User: How does this nanobody sit on its target, a MerR family transcriptional regulator from Exiguobacterium?

Target: MYTISEISRLTQTTAHTIRYYEKEGLLFPSRTANGVRRYDETQLTWLRFVLRLRATHMPIEQIRQYVDLFLSSSDEHDTTNDRLRLLEAHQQTVRAQLQELQQTEQMITDKIAAYRRLHPSVSTDPVRFP

Starting nanobody: EVQLVESGGGLVQAGGSLRLSCVASGINVRYRPLAWYRQPPGNERDWVATILEETTSYADSVKGRFTVSRDNAKNTLYLQMNSLEPEDTATYYCWDYKRKIWGQGTLVTVSS

Backbone model:
């Protein structure tokens, strides 16, 4: 079990944001007898999913719609197709974001190559990101 | 109205097995985030296991001995308890994370 401080560090997400997502019905933390929030591995996995959708700019309302459909699904009223439509629409948005990043990376590569042609004796070690 | 009713508790010898049931009404257990908790005599309620979507998680003290599962046709959450120890003696509760509702509990006593 993780505390909210531990989950906040593991996900690089503020405790305020984590509480906000719970208030919006996106998270389901466990509670101790004294009402203190606790997170197990299932809730960490679920929170990481929500955070990736947010990081790729899925609106809170759409994530809430997905969660509501998930919770209301039954054999009589299967919401699988509605949930798939929401995720597929967002997947296309993520693919568009990926294409924009690829174009940006290519433009930077071309710029670096141009500088290297003008100044062949300069160090060309690239900046490394973590 | 949401109700959770636990059953299947009793007296069992150490090393024995028990299966607890939590029958739900007013909710569908299939996708509902649900948990088992236990309250040892004179202590606070402790988390035992969670089921969320297709995943399960267990307290370290019960890993490999306890299994949480659902029977969607019976709208029931199960806790299969194997290799029971005297430390497992407690009142066992099921918990609905969405409605924040407890069942009445079922007592498990493990004797040596």
């Amino acid at each position: 079990m993780y505390t909210i401080s531990e989950i906040s560090r593991l996900t690089q997400t503020t405790a305020h944001t984590i509480r906000y997502y719970e208030k919006e019905g996106l998270l389901f933390p466990s509670r101790t007898a004294n009402g203190v929030r606790r997170y197990d591995e299932t809730q960490l996995t679920w929170l990481r999913f929500v955070l990736r959708l947010r990081a790729t700019h899925m609106p809170i309302e759409q994530i809430r719609q997905y969660v509501d459909l998930f919770l209301s699904s039954s054999d009589e009223h299967d919401t699988t197709n509605d949930r798939l439509r929401l995720l597929e629409a967002h997947q296309q948005t993520v693919r568009a974001q990926l294409q924009e990043l690829q174009q940006t990376e290519q433009m930077i590569t071309d710029k670096i190559a141009a500088y290297r042609r003008l100044h062949p004796s300069v160090s060309t070690d690239p900046v490394r990101f973590p | 109205e949401v109700q959770l009713v636990e059953s299947g508790g009793g007296l069992v010898q150490a090393g024995g097995s028990l299966r607890l049931s939590c029958v739900a009404s007013g909710i569908n257990v299939r996708y509902r985030p649900l948990a088992w908790y236990r309250q040892p005599p004179g202590n606070e309620r402790d988390w035992v296991a969670t089921i969320l979507e297709e995943t399960t998680s267990y307290a370290d003290s019960v890993k490999g001995r306890f299994t949480v599962s659902r029977d969607n046709a019976k709208n029931t959450l199960y806790l299969q308890m194997n290799s029971l120890e005297p430390e497992d003696t407690a009142t066992y509760y099921c918990w609905d994370y969405k409605r924040k509702i407890w069942g009445q509990g079922t007592l498990v006593t493990v004797s040596s």

Advisor: All structures and outcomes here are computed predictions, not assay results. Numbering is sequential along each chain, without an antibody scheme.

In CDR1, Asn28 touches target Ser74, Arg30 forms a salt bridge with target Asp75, Tyr31 lies against target Phe70 and Ser73, and Pro33 meets target Phe28 and Leu71. CDR2 covers target Asp40, Thr42, Trp46 and Phe70, with framework Trp47 also on Asp40. CDR3 reaches target Phe28 through Arg31, and Leu71.

User: What does the swap Thr50→His do in the binder?

Advisor: Predicted affinity decreases. Thr50 in CDR2 rests against target Asp40 and hydrogen-bonds to it, whereas the histidine variant has no reliable placement. The ring may be too bulky here.

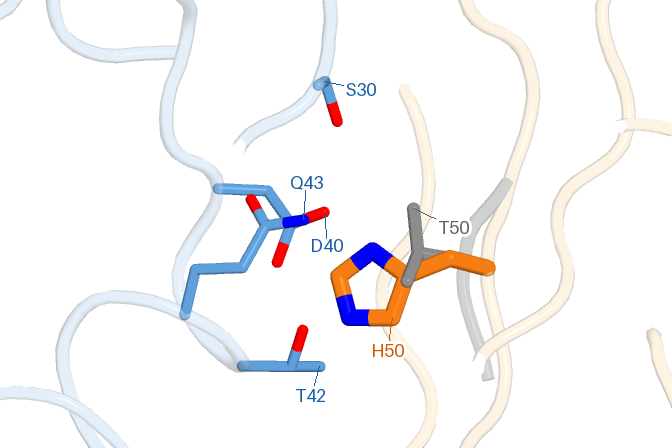
Thr50→His overlaid on the earlier pose near target Asp40, with the old side chain gray, the new orange and target residues blue. Dashes in these pictures mark polar contacts in a single prediction; some don't hold up in repeat predictions, and the text doesn't count them.

User: And Ser57→Asp?

Advisor: It ranks lower than the start. Ser57 also touches target Asp40, and the variant cannot be docked with confidence. Repulsion between neighboring carboxylates is a plausible cause.

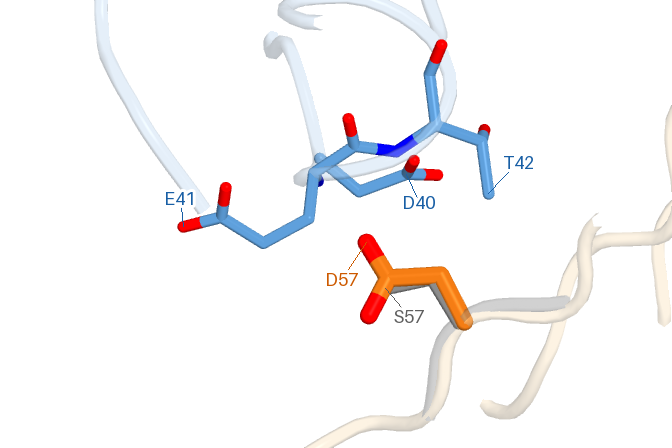
Ser57→Asp overlaid on the earlier pose beside target Asp40 and Glu41.

User: What about Pro33→Tyr?

Advisor: The swap is predicted to be deleterious. Proline fits against target Phe28 and Leu71, while tyrosine yields no dependable pose. It may crowd this hydrophobic patch or alter the shape of CDR1.

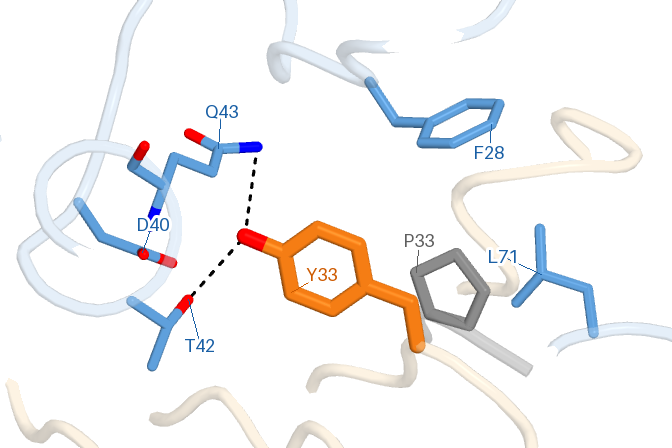
Pro33→Tyr with target Phe28, Asp40 and Leu71.

User: How does Arg30→Glu + Leu52→Ser + Glu53→Val fare?

Advisor: It ranks worse, and its binding mode is uncertain. The step changes the partner of target Asp75, the leucine against target Thr42 and Trp46, and the glutamate on target Phe70. Charge reversal or lost hydrophobic surface could hurt, but their effects cannot be separated.

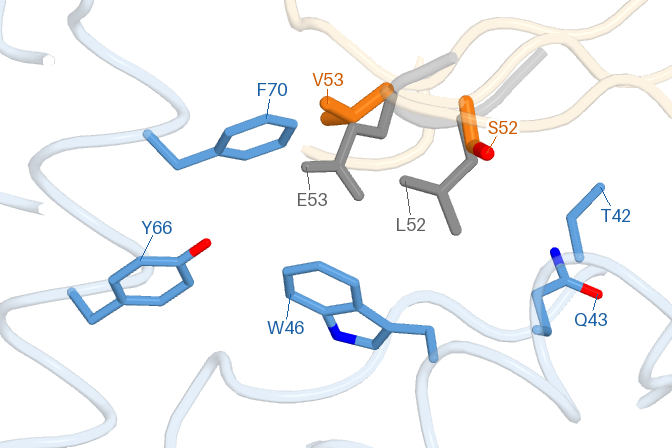
Leu52→Ser and Glu53→Val overlaid on the earlier pose near target Trp46 and Phe70.

User: And Leu52→Thr + Thr56→Ile + Tyr97→Gly?

Advisor: The predicted effect is negative, with no convincing complex. Thr56 only grazes target Thr42, but Tyr97 lies along target Phe28, Pro29 and Ser30, hydrogen-bonding to the serine. Removing that side chain while shortening Leu52 probably sacrifices packing, though no swap is isolated.

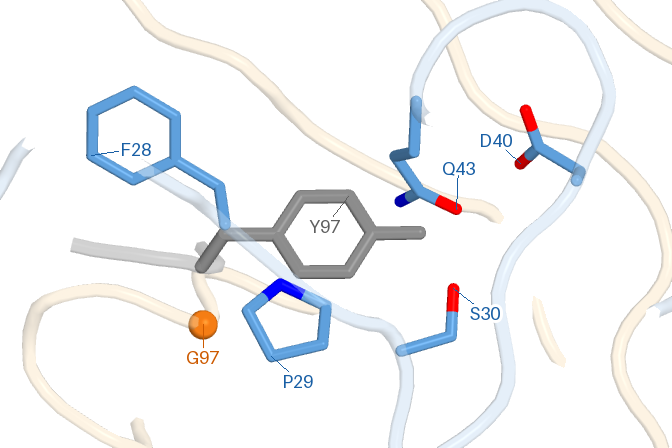
Tyr97→Gly overlaid on the earlier pose near target Phe28, Pro29 and Ser30.

User: What happens with Lys100→Asp in CDR3?

Advisor: It is predicted to be neutral, so the start remains the running best. A like-charge approach to target Arg31 becomes a salt bridge. Binder Arg32 and Ser57 also gain hydrogen bonds to the target backbone at Leu71 and Glu41, respectively. These attractive contacts do not explain the unchanged ranking.

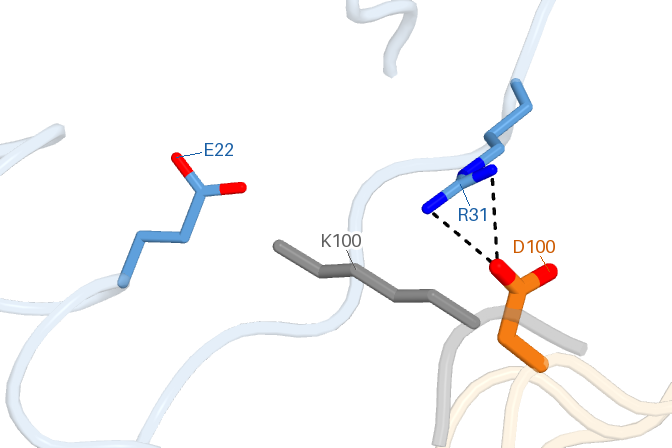
Lys100→Asp with target Glu22 and Arg31.

User: What about Thr50→Asn?

Advisor: This ranks lower. Asparagine could in principle replace threonine's hydrogen bond to target Asp40, yet no trustworthy pose emerges. Threonine's compact shape may matter alongside its polarity.

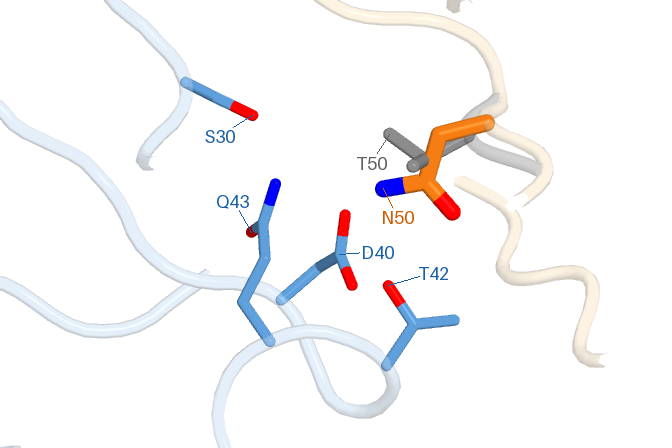
Thr50→Asn overlaid on the earlier pose near target Asp40 and Thr42.

User: And Arg30→Tyr + Thr50→Ile + Tyr97→Arg?

Advisor: Predicted affinity decreases. The step removes the charge paired with target Asp75, the hydroxyl bonded to target Asp40 and the ring against target Phe28. The new contacts are unresolved, and any of these swaps could be responsible.

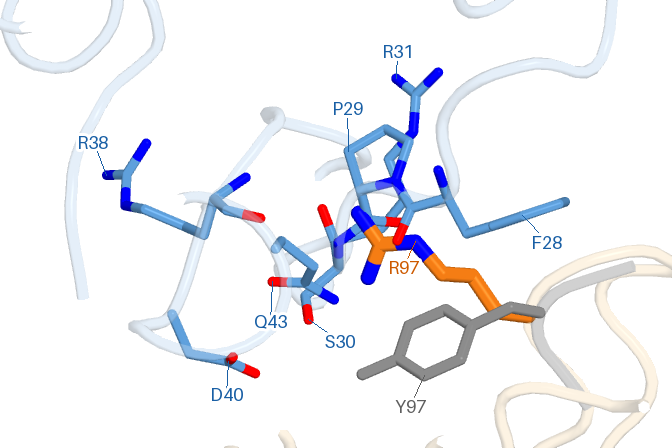
Tyr97→Arg overlaid on the earlier pose near target Phe28, Ser30 and Asp40.

User: How about Tyr31→Met?

Advisor: It ranks worse. Tyrosine leans on target Phe70 and Ser73, while methionine leaves the nanobody's placement in doubt. A flexible chain may match the phenylalanine less well than a flat ring does.

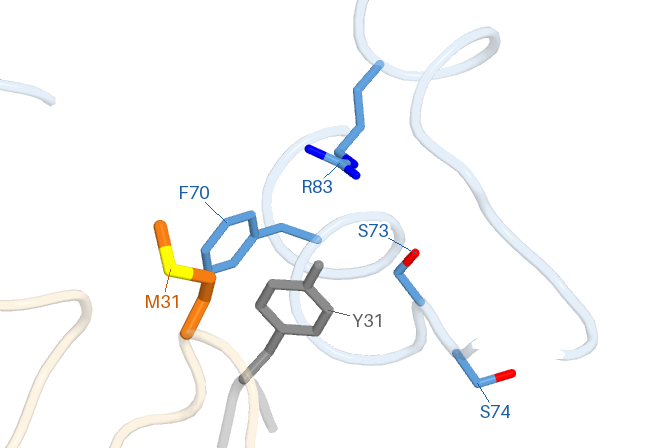
Tyr31→Met with target Phe70 and Ser73.

User: What does Asn28→Asp do?

Advisor: Predicted affinity increases greatly, making this the running best. Asp28 keeps the contact with target Ser74, and binder Tyr31 now also reaches target Leu71. CDR1 may settle differently, but the contacts do not explain so large a gain, especially as the new charge lies near target Asp75.

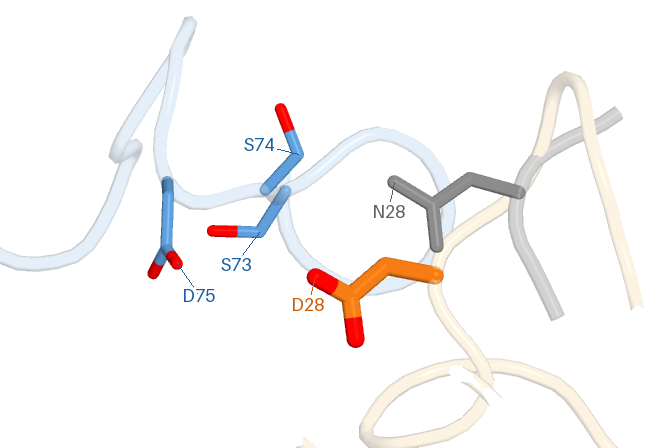
Asn28→Asp with target Ser73, Ser74 and Asp75.

User: On that design, what about Arg32→Tyr + Glu53→Asn + Thr56→Ser?

Advisor: It ranks far lower and lacks a credible pose. In the running best, Arg32 touches target Leu71 and hydrogen-bonds to its backbone, Glu53 meets target Phe70, and Thr56 brushes target Thr42. Losing the arginine's bond may contribute, but that swap is not tested alone.

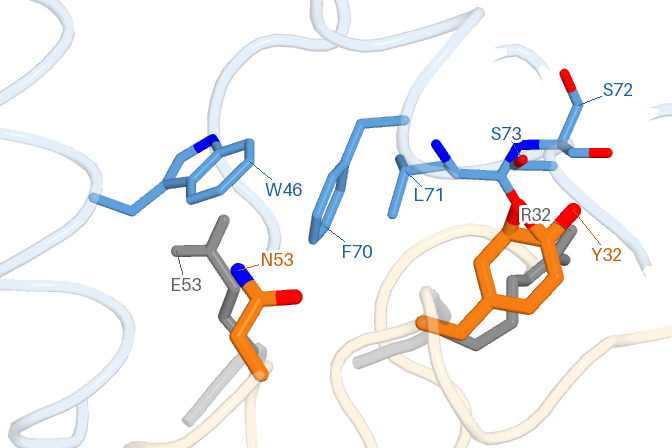
Arg32→Tyr and Glu53→Asn with target Trp46, Phe70 and Leu71.

User: And Glu53→Tyr?

Advisor: The predicted effect is positive, and Tyr53 joins Asp28 in the running best. Both the old and new side chains contact target Phe70, whose nonpolar surface may suit an aromatic ring better than glutamate.

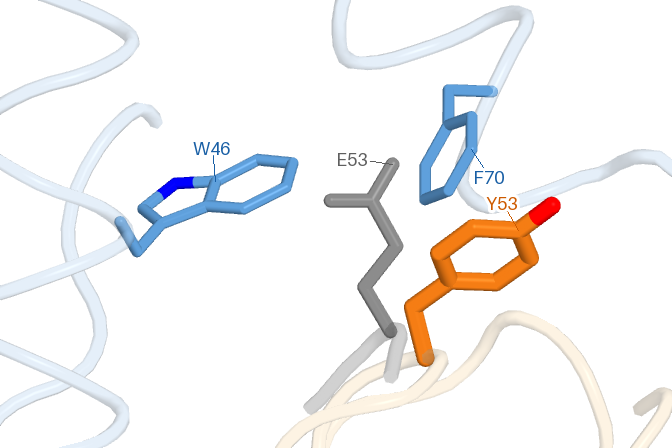
Glu53→Tyr with target Trp46 and Phe70.

User: What comes of Ile51→Val + Tyr53→Asp + Tyr97→Lys?

Advisor: The step ranks higher, and all three swaps carry forward. Like the tyrosine, Lys97 touches target Phe28 and hydrogen-bonds to target Ser30. It gives up target Pro29 but adds a bond to the Phe28 backbone and a salt bridge with target Asp40. Asp53 stays on target Phe70, and Val51 skims target Thr42, whereas Ile51 has no steady contact.

Binder Arg32 and Ser57 gain bonds to the backbone of target Leu71 and Glu41, while binder Lys98 loses a salt bridge with target Asp68. Pairing with Asp40 may drive the gain, but the credit belongs to the combination.

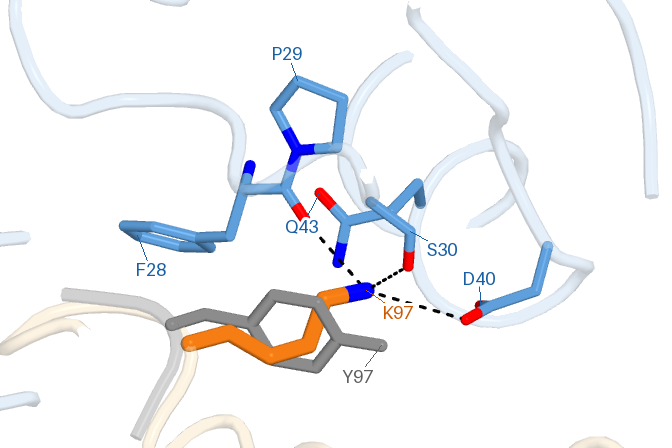
Tyr97→Lys with target Phe28, Ser30 and Asp40.

User: How does Leu52→Ile compare?

Advisor: It is predicted to be deleterious. Either isomer contacts target Phe28, Thr42 and Trp46, but with isoleucine, binder Pro33 picks up target Leu71 and Lys97 loses its salt bridge to target Asp40. Branching nearer the backbone may shift the fit.

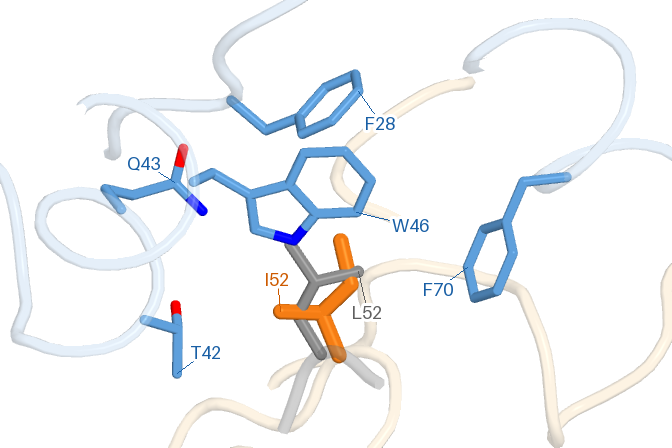
Leu52→Ile with target Phe28, Thr42 and Trp46.

User: And Tyr31→Asn?

Advisor: Predicted affinity decreases. Asparagine still touches target Phe70 and bonds to its backbone, but gives up target Leu71 and Ser73. Binder Arg32 also loses its bond to Leu71. These losses seem to outweigh both the new bond and the relief of like charges between binder Asp28 and target Asp75.

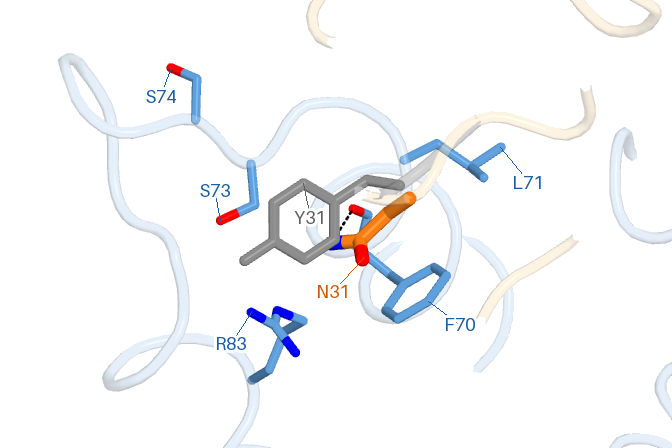
Tyr31→Asn with target Phe70, Leu71 and Ser73.

User: Which design ranks best overall?

Advisor: The one carrying Asn28→Asp + Ile51→Val + Glu53→Asp + Tyr97→Lys. It ranks far better than the start, and its interface is confidently predicted.

Final nanobody: EVQLVESGGGLVQAGGSLRLSCVASGIDVRYRPLAWYRQPPGNERDWVATVLDETTSYADSVKGRFTVSRDNAKNTLYLQMNSLEPEDTATYYCWDKKRKIWGQGTLVTVSS

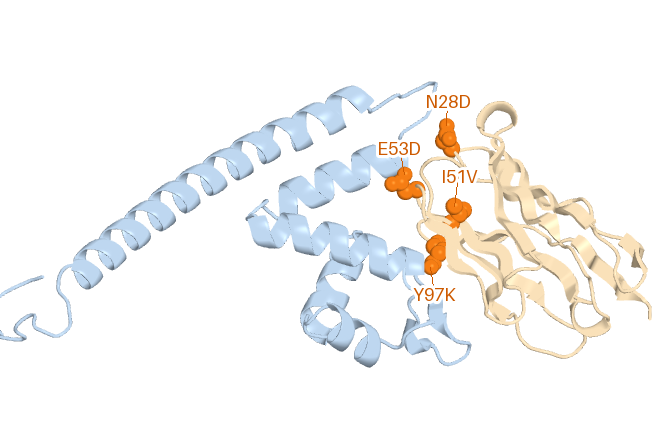
The final complex, with the target pale blue, the binder pale orange and side chains that differ from the start as orange spheres.

User: What does this target want from a binder?

Advisor: Around target Asp40, the predictions favor small hydroxyl side chains at binder positions 50 and 57, with Lys97 supplying a positive charge. Against target Phe28, Trp46, Phe70 and Leu71, they favor the binder's compact Pro33, aliphatic Leu52 and aromatic Tyr31. Binder Asp28 is the clearest single gain, while Arg30 and Arg32 provide a salt bridge and a backbone bond. At binder position 53, tyrosine outranks glutamate, and aspartate is supported only together with Val51 and Lys97.

In the binder, the predictions argue against histidine or asparagine at 50, aspartate at 57, a bulky ring at 33, isoleucine at 52 and losing the ring at 31. They also caution that a new salt bridge, as at position 100, need not improve a design.